# Designing a minibinder against inosose isomerase

The target is a bacterial inosose isomerase.

Target sequence: MAWIYCLNTSTIQPASLPDKIQIAAKAGYQAIELWFADIRNYQNTGGSLDDVVKMLQDAGLQVPSMIALHGWMDAHGDAYVRAMEECKELLALAAKLGCKRVVASPSMRLEAAPLDVDDTARRFSELLKIGREVGALPMMEFLGFSPKVSRVDQAWEIVKRTGDPEAAIVLDPFHLWRGGSSLNDVPDLTGERIGILHFNDVPAGVPREFAGDEVRVMPGDGHLPLKELIAEIKRRGYEGVISLELFNRTYWQQDPYEVARIGLEKMRAVVEG

Starting binder sequence: NEMEDLDFTEEVISEHLEDISEQIKKIKKLIKELKEVDDGDDDDKSGSGRERKIILRKIRKALAKIAIAIEWIKRLLR

Predicted starting complex, target first:
């Protein structure tokens, strides 16, 4: 019964990091989901990581997730060593911000080899081991436009194959729709294995095969079966972080406080209404 | 050792740019084929319509691959 409403900073991407934090708190969100670029861009202006910790504490915001780890799924040889070193640095950075979960992106190659679940689970197990050492754990993401890991059942099979009870997935209605999967494809997925719910909607009539992140609209403004999704994950035991994750250029041209305020209102209407 | 000079992000972006270039070449060839089908002097018949549909489907697939590659470049630059 205790949903944690979270603002993903992509929703108001043009705002500065201090403004994103202040806006999330003022609009009434309990949490903020950060991109690593938010930190890097702030540091490029002369800000420090200690400044970010202080701003988050002053705003009273949790950081339930950061986005994202790359390279771990596809790299080989020396490139794999370097990718895993970078993943460790990012996991450690998340831990310093009090963030205990980091999104692990699937392959982003257009011409990827078919998914090898055993190899991928082994690699994800290595990420989990690294995460325990530094204080933040990866979550397996599927991306509906990925040629390799586009479906929830693929992400869940990777997680199951690790044999690790702390392994979890990212759930996202856009990626469910874009990749053509549903919770019916994972009848054994329980709520504790959902690390975060990203939340969004898609207008009717968008051709699926061309749909990217920019088509996402506020929950309730599209046609995705969001109330059914909420009811089903609650039945499975998930009542946790729900993060508004949009990349809509129209919203980026508007007052970011109003975007965040309306977004929370629309999430509550779908989830609680 | 030249591979050690590129990080993962730069390597993947470069691969996507090459993929986009190849899909554009495919689309250009398919547009020429489409014009040849359309310039046929007796092609109100169902055979010409099938060829046109096949070519358009191939163009659509190539465009979808470009859209995906662009989406991933944007995500990597985020």
């Amino acid at each position: 019964m205790a949903w944690i409403y979270c603002l993903n900073t992509s929703t108001i991407q043009p705002a500065s990091l201090p403004d994103k934090i202040q806006i999330a708190a003022k609009a009434g969100y309990q949490a903020i989901e950060l991109w690593f670029a938010d930190i890097r861009n702030y540091q490029n202006t002369g800000g420090s990581l200690d400044d970010v910790v202080k701003m988050l504490q002053d705003a009273g915001l949790q950081v339930p997730s950061m986005i994202a780890l790359h390279g771990w799924m596809d790299a080989h040889g020396d490139a794999y060593v370097r990718a895993m070193e970078e993943c460790k640095e990012l996991l450690a950075l998340a831990a310093k911000l009090g963030c205990k979960r980091v999104v692990a992106s699937p392959s982003m190659r257009l011409e990827a080899a078919p998914l090898d679940v055993d190899d991928t689970a082994r690699r994800f197990s290595e990420l989990l081991k690294i995460g325990r050492e530094v204080g933040a754990l990866p979550m397996m993401e599927f991306l509906g436009f990925s040629p390799k890991v586009s479906r929830v059942d693929q992400a869940w099979e990777i997680v199951k194959r690790t044999g690790d009870p702390e392994a979890a997935i990212v759930l996202d209605p856009f990626h469910l729709w874009r990749g053509g999967s549903s919770l019916n494809d994972v009848p054994d997925l329980t709520g504790e294995r959902i690390g975060i719910l990203h939340f969004n909607d898609v207008p009717a009539g968008v051709p699926r095969e061309f749909a990217g992140d920019e088509v996402r609209v506020m929950p309730g403004d599209g046609h995705l079966p969001l109330k059914e999704l909420i009811a089903e994950i609650k039945r499975r035991g998930y009542e946790g972080v729900i993060s508004l994750e949009l990349f809509n250029r129209t919203y980026w041209q508007q007052d970011p406080y109003e975007v965040a305020r309306i977004g929370l209102e629309k999430m509550r209407a779908v989830v609680e209404g | 050792n030249e591979m050690e000079d590129l990080d993962f992000t730069e390597e993947v972006i470069s691969e996507h740019l090459e993929d986009i270039s190849e899909q554009i070449k495919k689309i250009k060839k398919l547009i020429k084929e489409l014009k040849e089908v359309d310039d046929g002097d007796d092609d109100d018949k169902s055979g010409s319509g099938r060829e046109r549909k096949i070519i358009l489907r191939k163009i659509r697939k190539a465009l979808a691959k470009i859209a995906i590659a662009i989406e991933w470049i944007k995500r990597l630059l985020r």

All structures and effects on binding described here come from computer prediction, not from experiment.

Trial 1. When L63T, L76M and R78S are applied to the starting binder, contact with the target should weaken. Originally, L63 rests on target F210 and L76 on target H70 and M108, while R78, at the binder's tip, lies against target W35 and F247 and forms a salt bridge with D213. The variant cannot be placed reliably on the target. Smaller polar side chains at 63 and 78 may cover the aromatic rings poorly, but no single change can be blamed. The starting binder remains the working design.

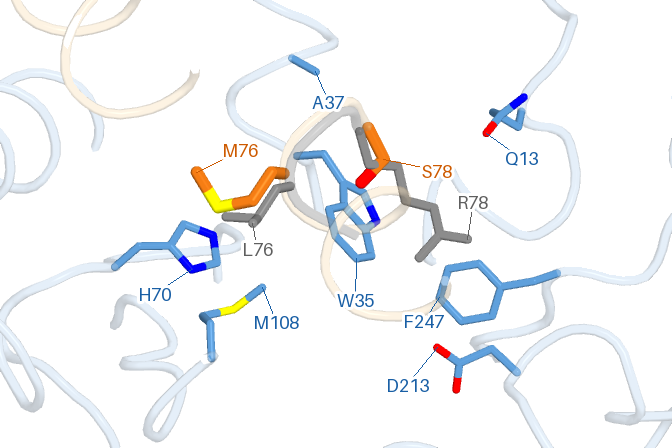
R78S and L76M near target W35, H70, M108, D213 and F247, with old side chains in gray, new ones in orange and target residues in blue. Each close-up shows one of several predicted models, with close polar atoms joined by dashes; a bond that most other predictions lack is treated as absent in the text.

Trial 2. Taken on its own, D19E appears neutral for predicted binding. Aspartate and the longer glutamate both touch target L110 from the binder's first helix. Elsewhere, binder V12 gains contact with target M108 and binder K65 loses its salt bridge to target E111, among other shifts that may cancel. The working design keeps D19.

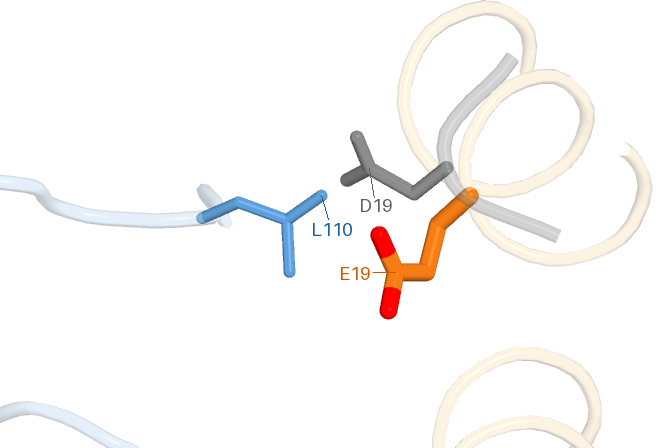
D19E beside target L110.

Trial 3. Variant V12I leaves predicted affinity about level. Binder V12 only grazes target M108, and isoleucine, although larger, finds no lasting contact. A new salt bridge between binder D5 and target R40 brings no evident benefit. The change is dropped.

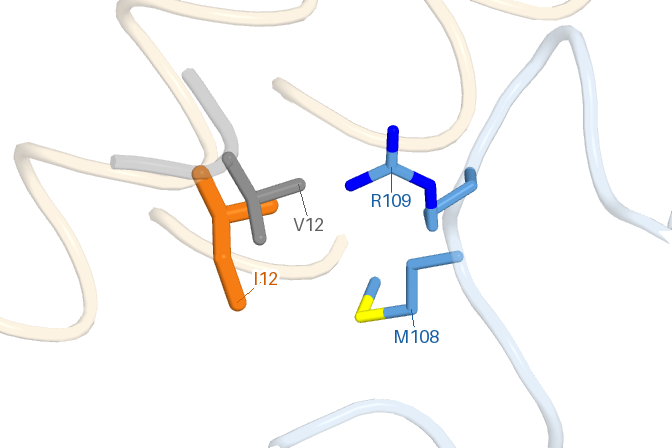
V12I with target M108 and R109.

Trial 4. With K65R and R75Y applied to the second helix, the modelled hold on the target should persist unchanged. Arginine at 65 preserves the salt bridge to target E111 but loses lysine's contact with L110. Tyrosine at 75 replaces a salt bridge to target E141 with a hydrogen bond, still touches M108 and L143, and also reaches H70 and S105. Its ring and hydroxyl seem able to stand in for arginine's long stem and polar tip. Neither change is kept.

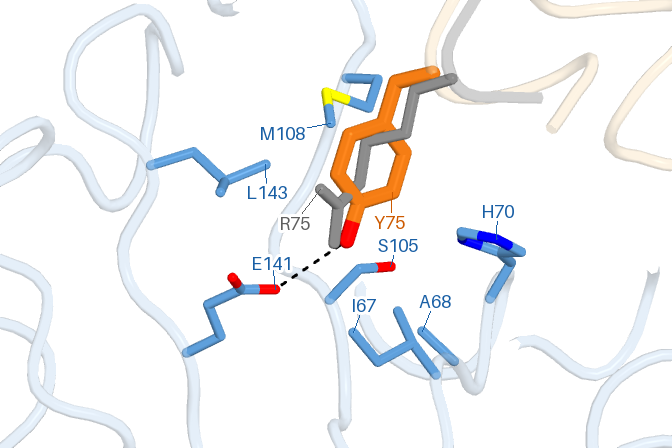
R75Y among target H70, S105, M108, E141 and L143.

Trial 5. Taken together, D19Y, R60L and E71R appear to disfavor binding in the prediction. In the working design, D19 touches target L110, and R60 pairs with target E209 while leaning on F210. Binder E71 lies against target F145 and G212 and hydrogen-bonds to the backbone of D213. No trustworthy arrangement emerges for the variant. Reversing the charge at 71 might seem attractive so near an aspartate, but a backbone NH needs an acceptor, which arginine's side chain cannot supply. That is only one possible cause, and the set is discarded.

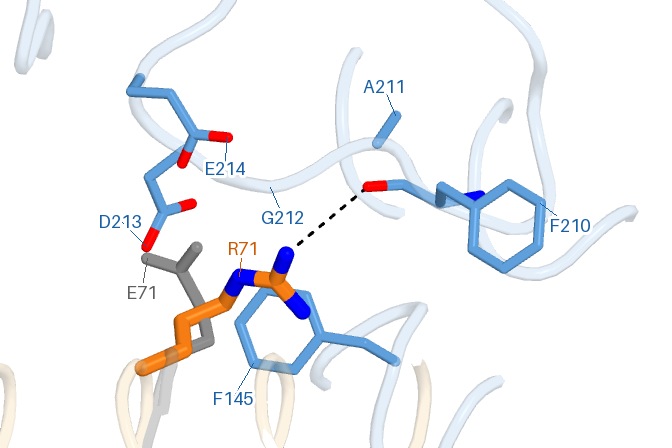
E71R near target F145, G212, D213 and E214.

Trial 6. Variant R78F has about the same predicted affinity as the working design. Phenylalanine gives up the salt bridge to target D213, retains contact with W35 and F247, and spreads onto S10, Q13 and W252. The broader packing plausibly offsets the lost charge pair. R78 stays.

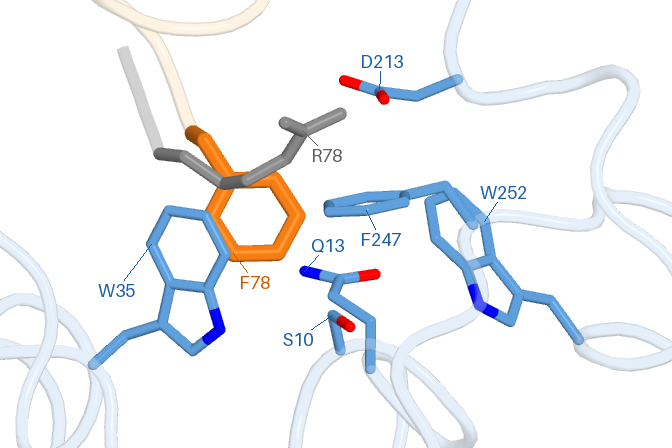
R78F with target S10, Q13, W35, D213, F247 and W252.

Trial 7. When D19L and R78F are combined, predicted binding should stay much as it is. F78 repeats its previous contacts, and L19 touches target E111 as well as L110. However, binder F8 loses target H70 and binder K65 loses target L110. A nonpolar side chain at 19 thus seems to add little, even beside a leucine, and the pair is set aside.

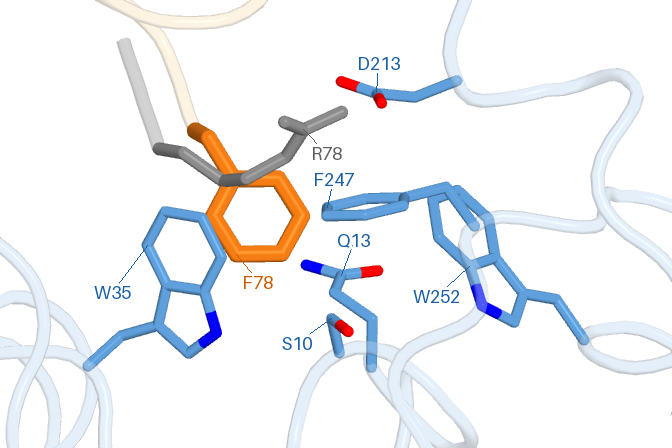
R78F, from the variant also carrying D19L, near target Q13, W35, F247 and W252.

Trial 8. As a group, E15H, R60N and E71D appear to work against predicted binding. They alter the binder residues that form salt bridges with target R109 and E209 and the hydrogen bond to the D213 backbone. The variant's position on the target is uncertain. Aspartate preserves the charge at 71 but may be too short for that bond. Both this trial and trial 5 alter 60 and 71 together, so they cannot separate the two. The working design is unchanged.

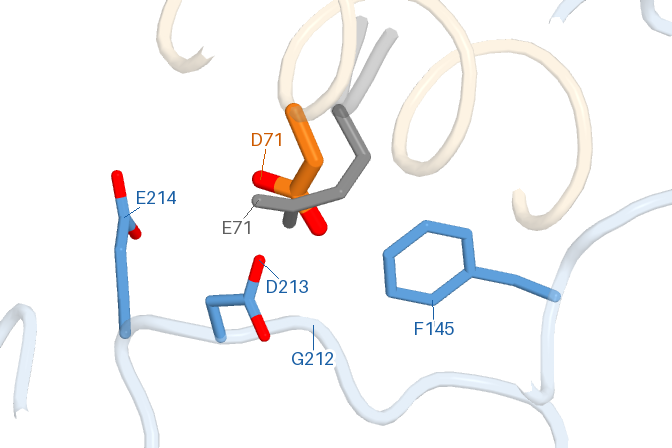
E71D near target F145, G212, D213 and E214.

Trial 9. The variant carrying A67H and R78M gains predicted affinity. Binder A67 hardly reaches target F210, whereas histidine packs against F210 and A211 and hydrogen-bonds to R178 and the A211 backbone. Methionine at 78 gives up the D213 salt bridge, retains target W35 and F247, and adds S10 and Q13. Filling the space at 67 is a plausible source of the gain, since phenylalanine made a similar trade at 78 to no advantage, but neither change is tested alone. Both enter the working design.

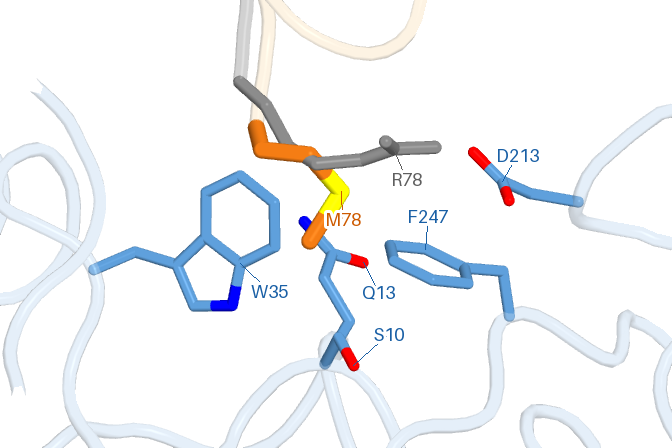
R78M with target S10, Q13, W35, D213 and F247.

Trial 10. When W72L is applied, contact with the target should strengthen greatly, according to the prediction. Tryptophan touches target M108, F145, S146 and P147, while leucine retains only M108 and F145. Meanwhile, on the first helix, binder F8 gains target D74 and A75 and binder V12 gains target M108, although binder I68 loses target L110 and binder M78 loses target S10. The bulky indole may have kept the helices from settling, with leucine supplying nonpolar contact in less space. L72 joins the working design.

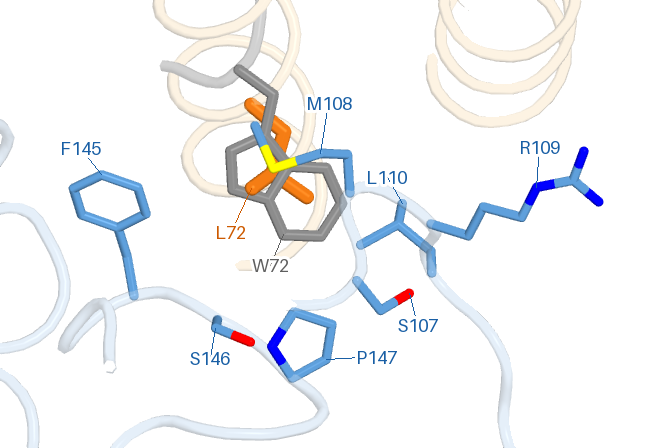
W72L between target M108, F145, S146 and P147.

Trial 11. By itself, D19S appears to make little difference to computed binding. Serine scarcely reaches target L110, which aspartate packs against, suggesting that this contact contributes little. D19 is retained.

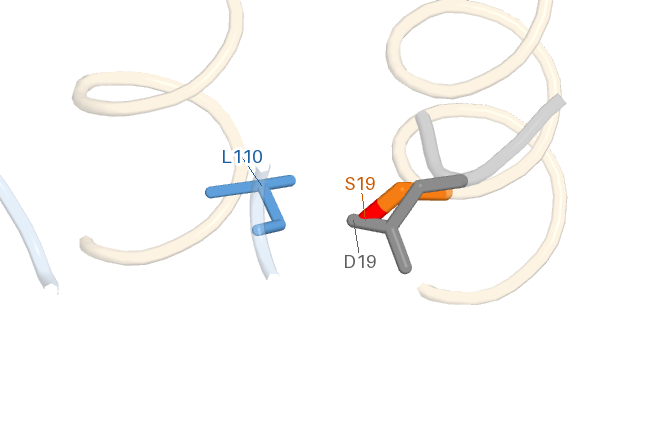
D19S beside target L110.

Trial 12. Combining F8Y, H16N and H67K raises predicted affinity. Tyrosine at 8 keeps phenylalanine's contacts with target G71, D74 and A75, trades R109 for H70, and adds a hydrogen bond to D74. Asparagine at 16 gives up histidine's packing on target R109 and L110 but hydrogen-bonds to the backbone of both M108 and L110, where histidine bonded only to M108. Lysine at 67 loses the hydrogen bonds to target R178 and A211, yet still covers F210 and forms a salt bridge with E214. Binder K65 also pairs with target E111. Better-matched polar groups may explain the gain, though the contributions cannot be separated. All three changes are carried forward.

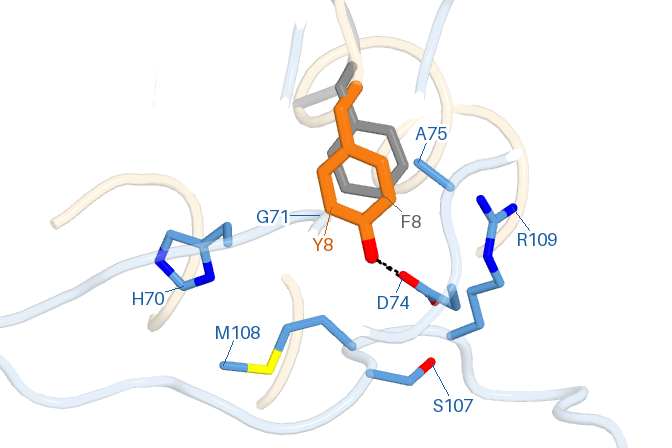
F8Y with target H70, G71, D74, A75 and R109.

Trial 13. With A69S and L72I in place, the modelled interaction should weaken. Binder A69 packs against target L110, which serine only brushes. L72 now contacts target M108, L110, F145 and P147, but isoleucine keeps only M108 and P147. Binder N16 also loses its hydrogen bond to the target L110 backbone. Isoleucine branches closer to the main chain than leucine, and serine is more polar than alanine, so either could fit this hydrophobic patch less well. The working design keeps A69 and L72.

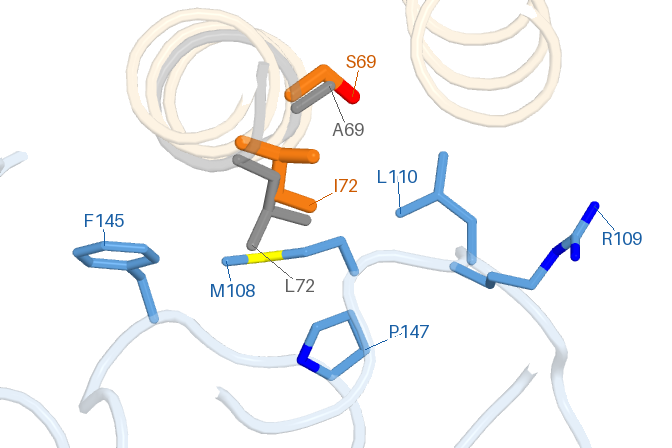
L72I and A69S near target M108, L110, F145 and P147.

Trial 14. Taken together, D19A, R60M and R75L appear neutral for predicted binding. Alanine at 19 still touches target L110 and removes a negative charge near E111. Methionine at 60 retains target F210 without the E209 salt bridge. Leucine at 75 packs on target M108 and F145, giving up arginine's contact with W35, salt bridges to E141 and D213, and hydrogen bond to H175. Relief of repulsion, including that between binder R75 and target R216, might compensate, but the contacts do not settle why such losses cost so little. The changes are not kept.

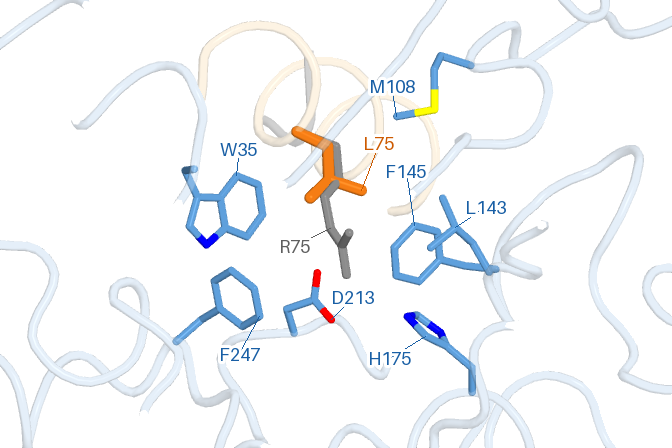
R75L among target W35, M108, F145, H175 and D213.

The best design is the one from trial 12. It differs from the start by F8Y, H16N, A67K, W72L and R78M, and is predicted to bind far better, with a confidently modelled interface.

Final binder sequence: NEMEDLDYTEEVISENLEDISEQIKKIKKLIKELKEVDDGDDDDKSGSGRERKIILRKIRKALAKIKIAIELIKRLLM

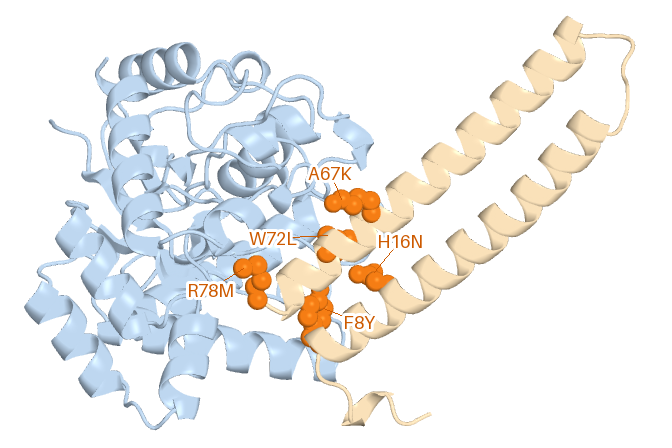
The final complex, with the target in pale blue, the binder in pale orange and side chains that differ from the start as orange spheres.

The predictions favor a closely fitted nonpolar surface against target M108, L110, F145 and P147, supplied by binder I68, A69, L72 and L76. The clearest preference is for leucine over bulky tryptophan at 72; isoleucine there, paired with serine at 69, is also disfavored. Around this core, the favored binder has a tyrosine at 8 bonding to target D74, an asparagine at 16 bonding to the M108 and L110 backbone, and a lysine at 67 spanning F210 and E214. Methionine at 78 covers target W35 and F247, though arginine and phenylalanine also serve there.

Binder E15, L63 and E71 are prudent to keep, along with L76, since every variant altering them fares worse in prediction, always alongside other changes. Position 19 accepts varied side chains, and the arginines at 60 and 75 can be replaced in some combinations. Extra bulk or extra contacts alone bring no dependable gain: the predictions favor side chains whose size and polar groups match the target surface.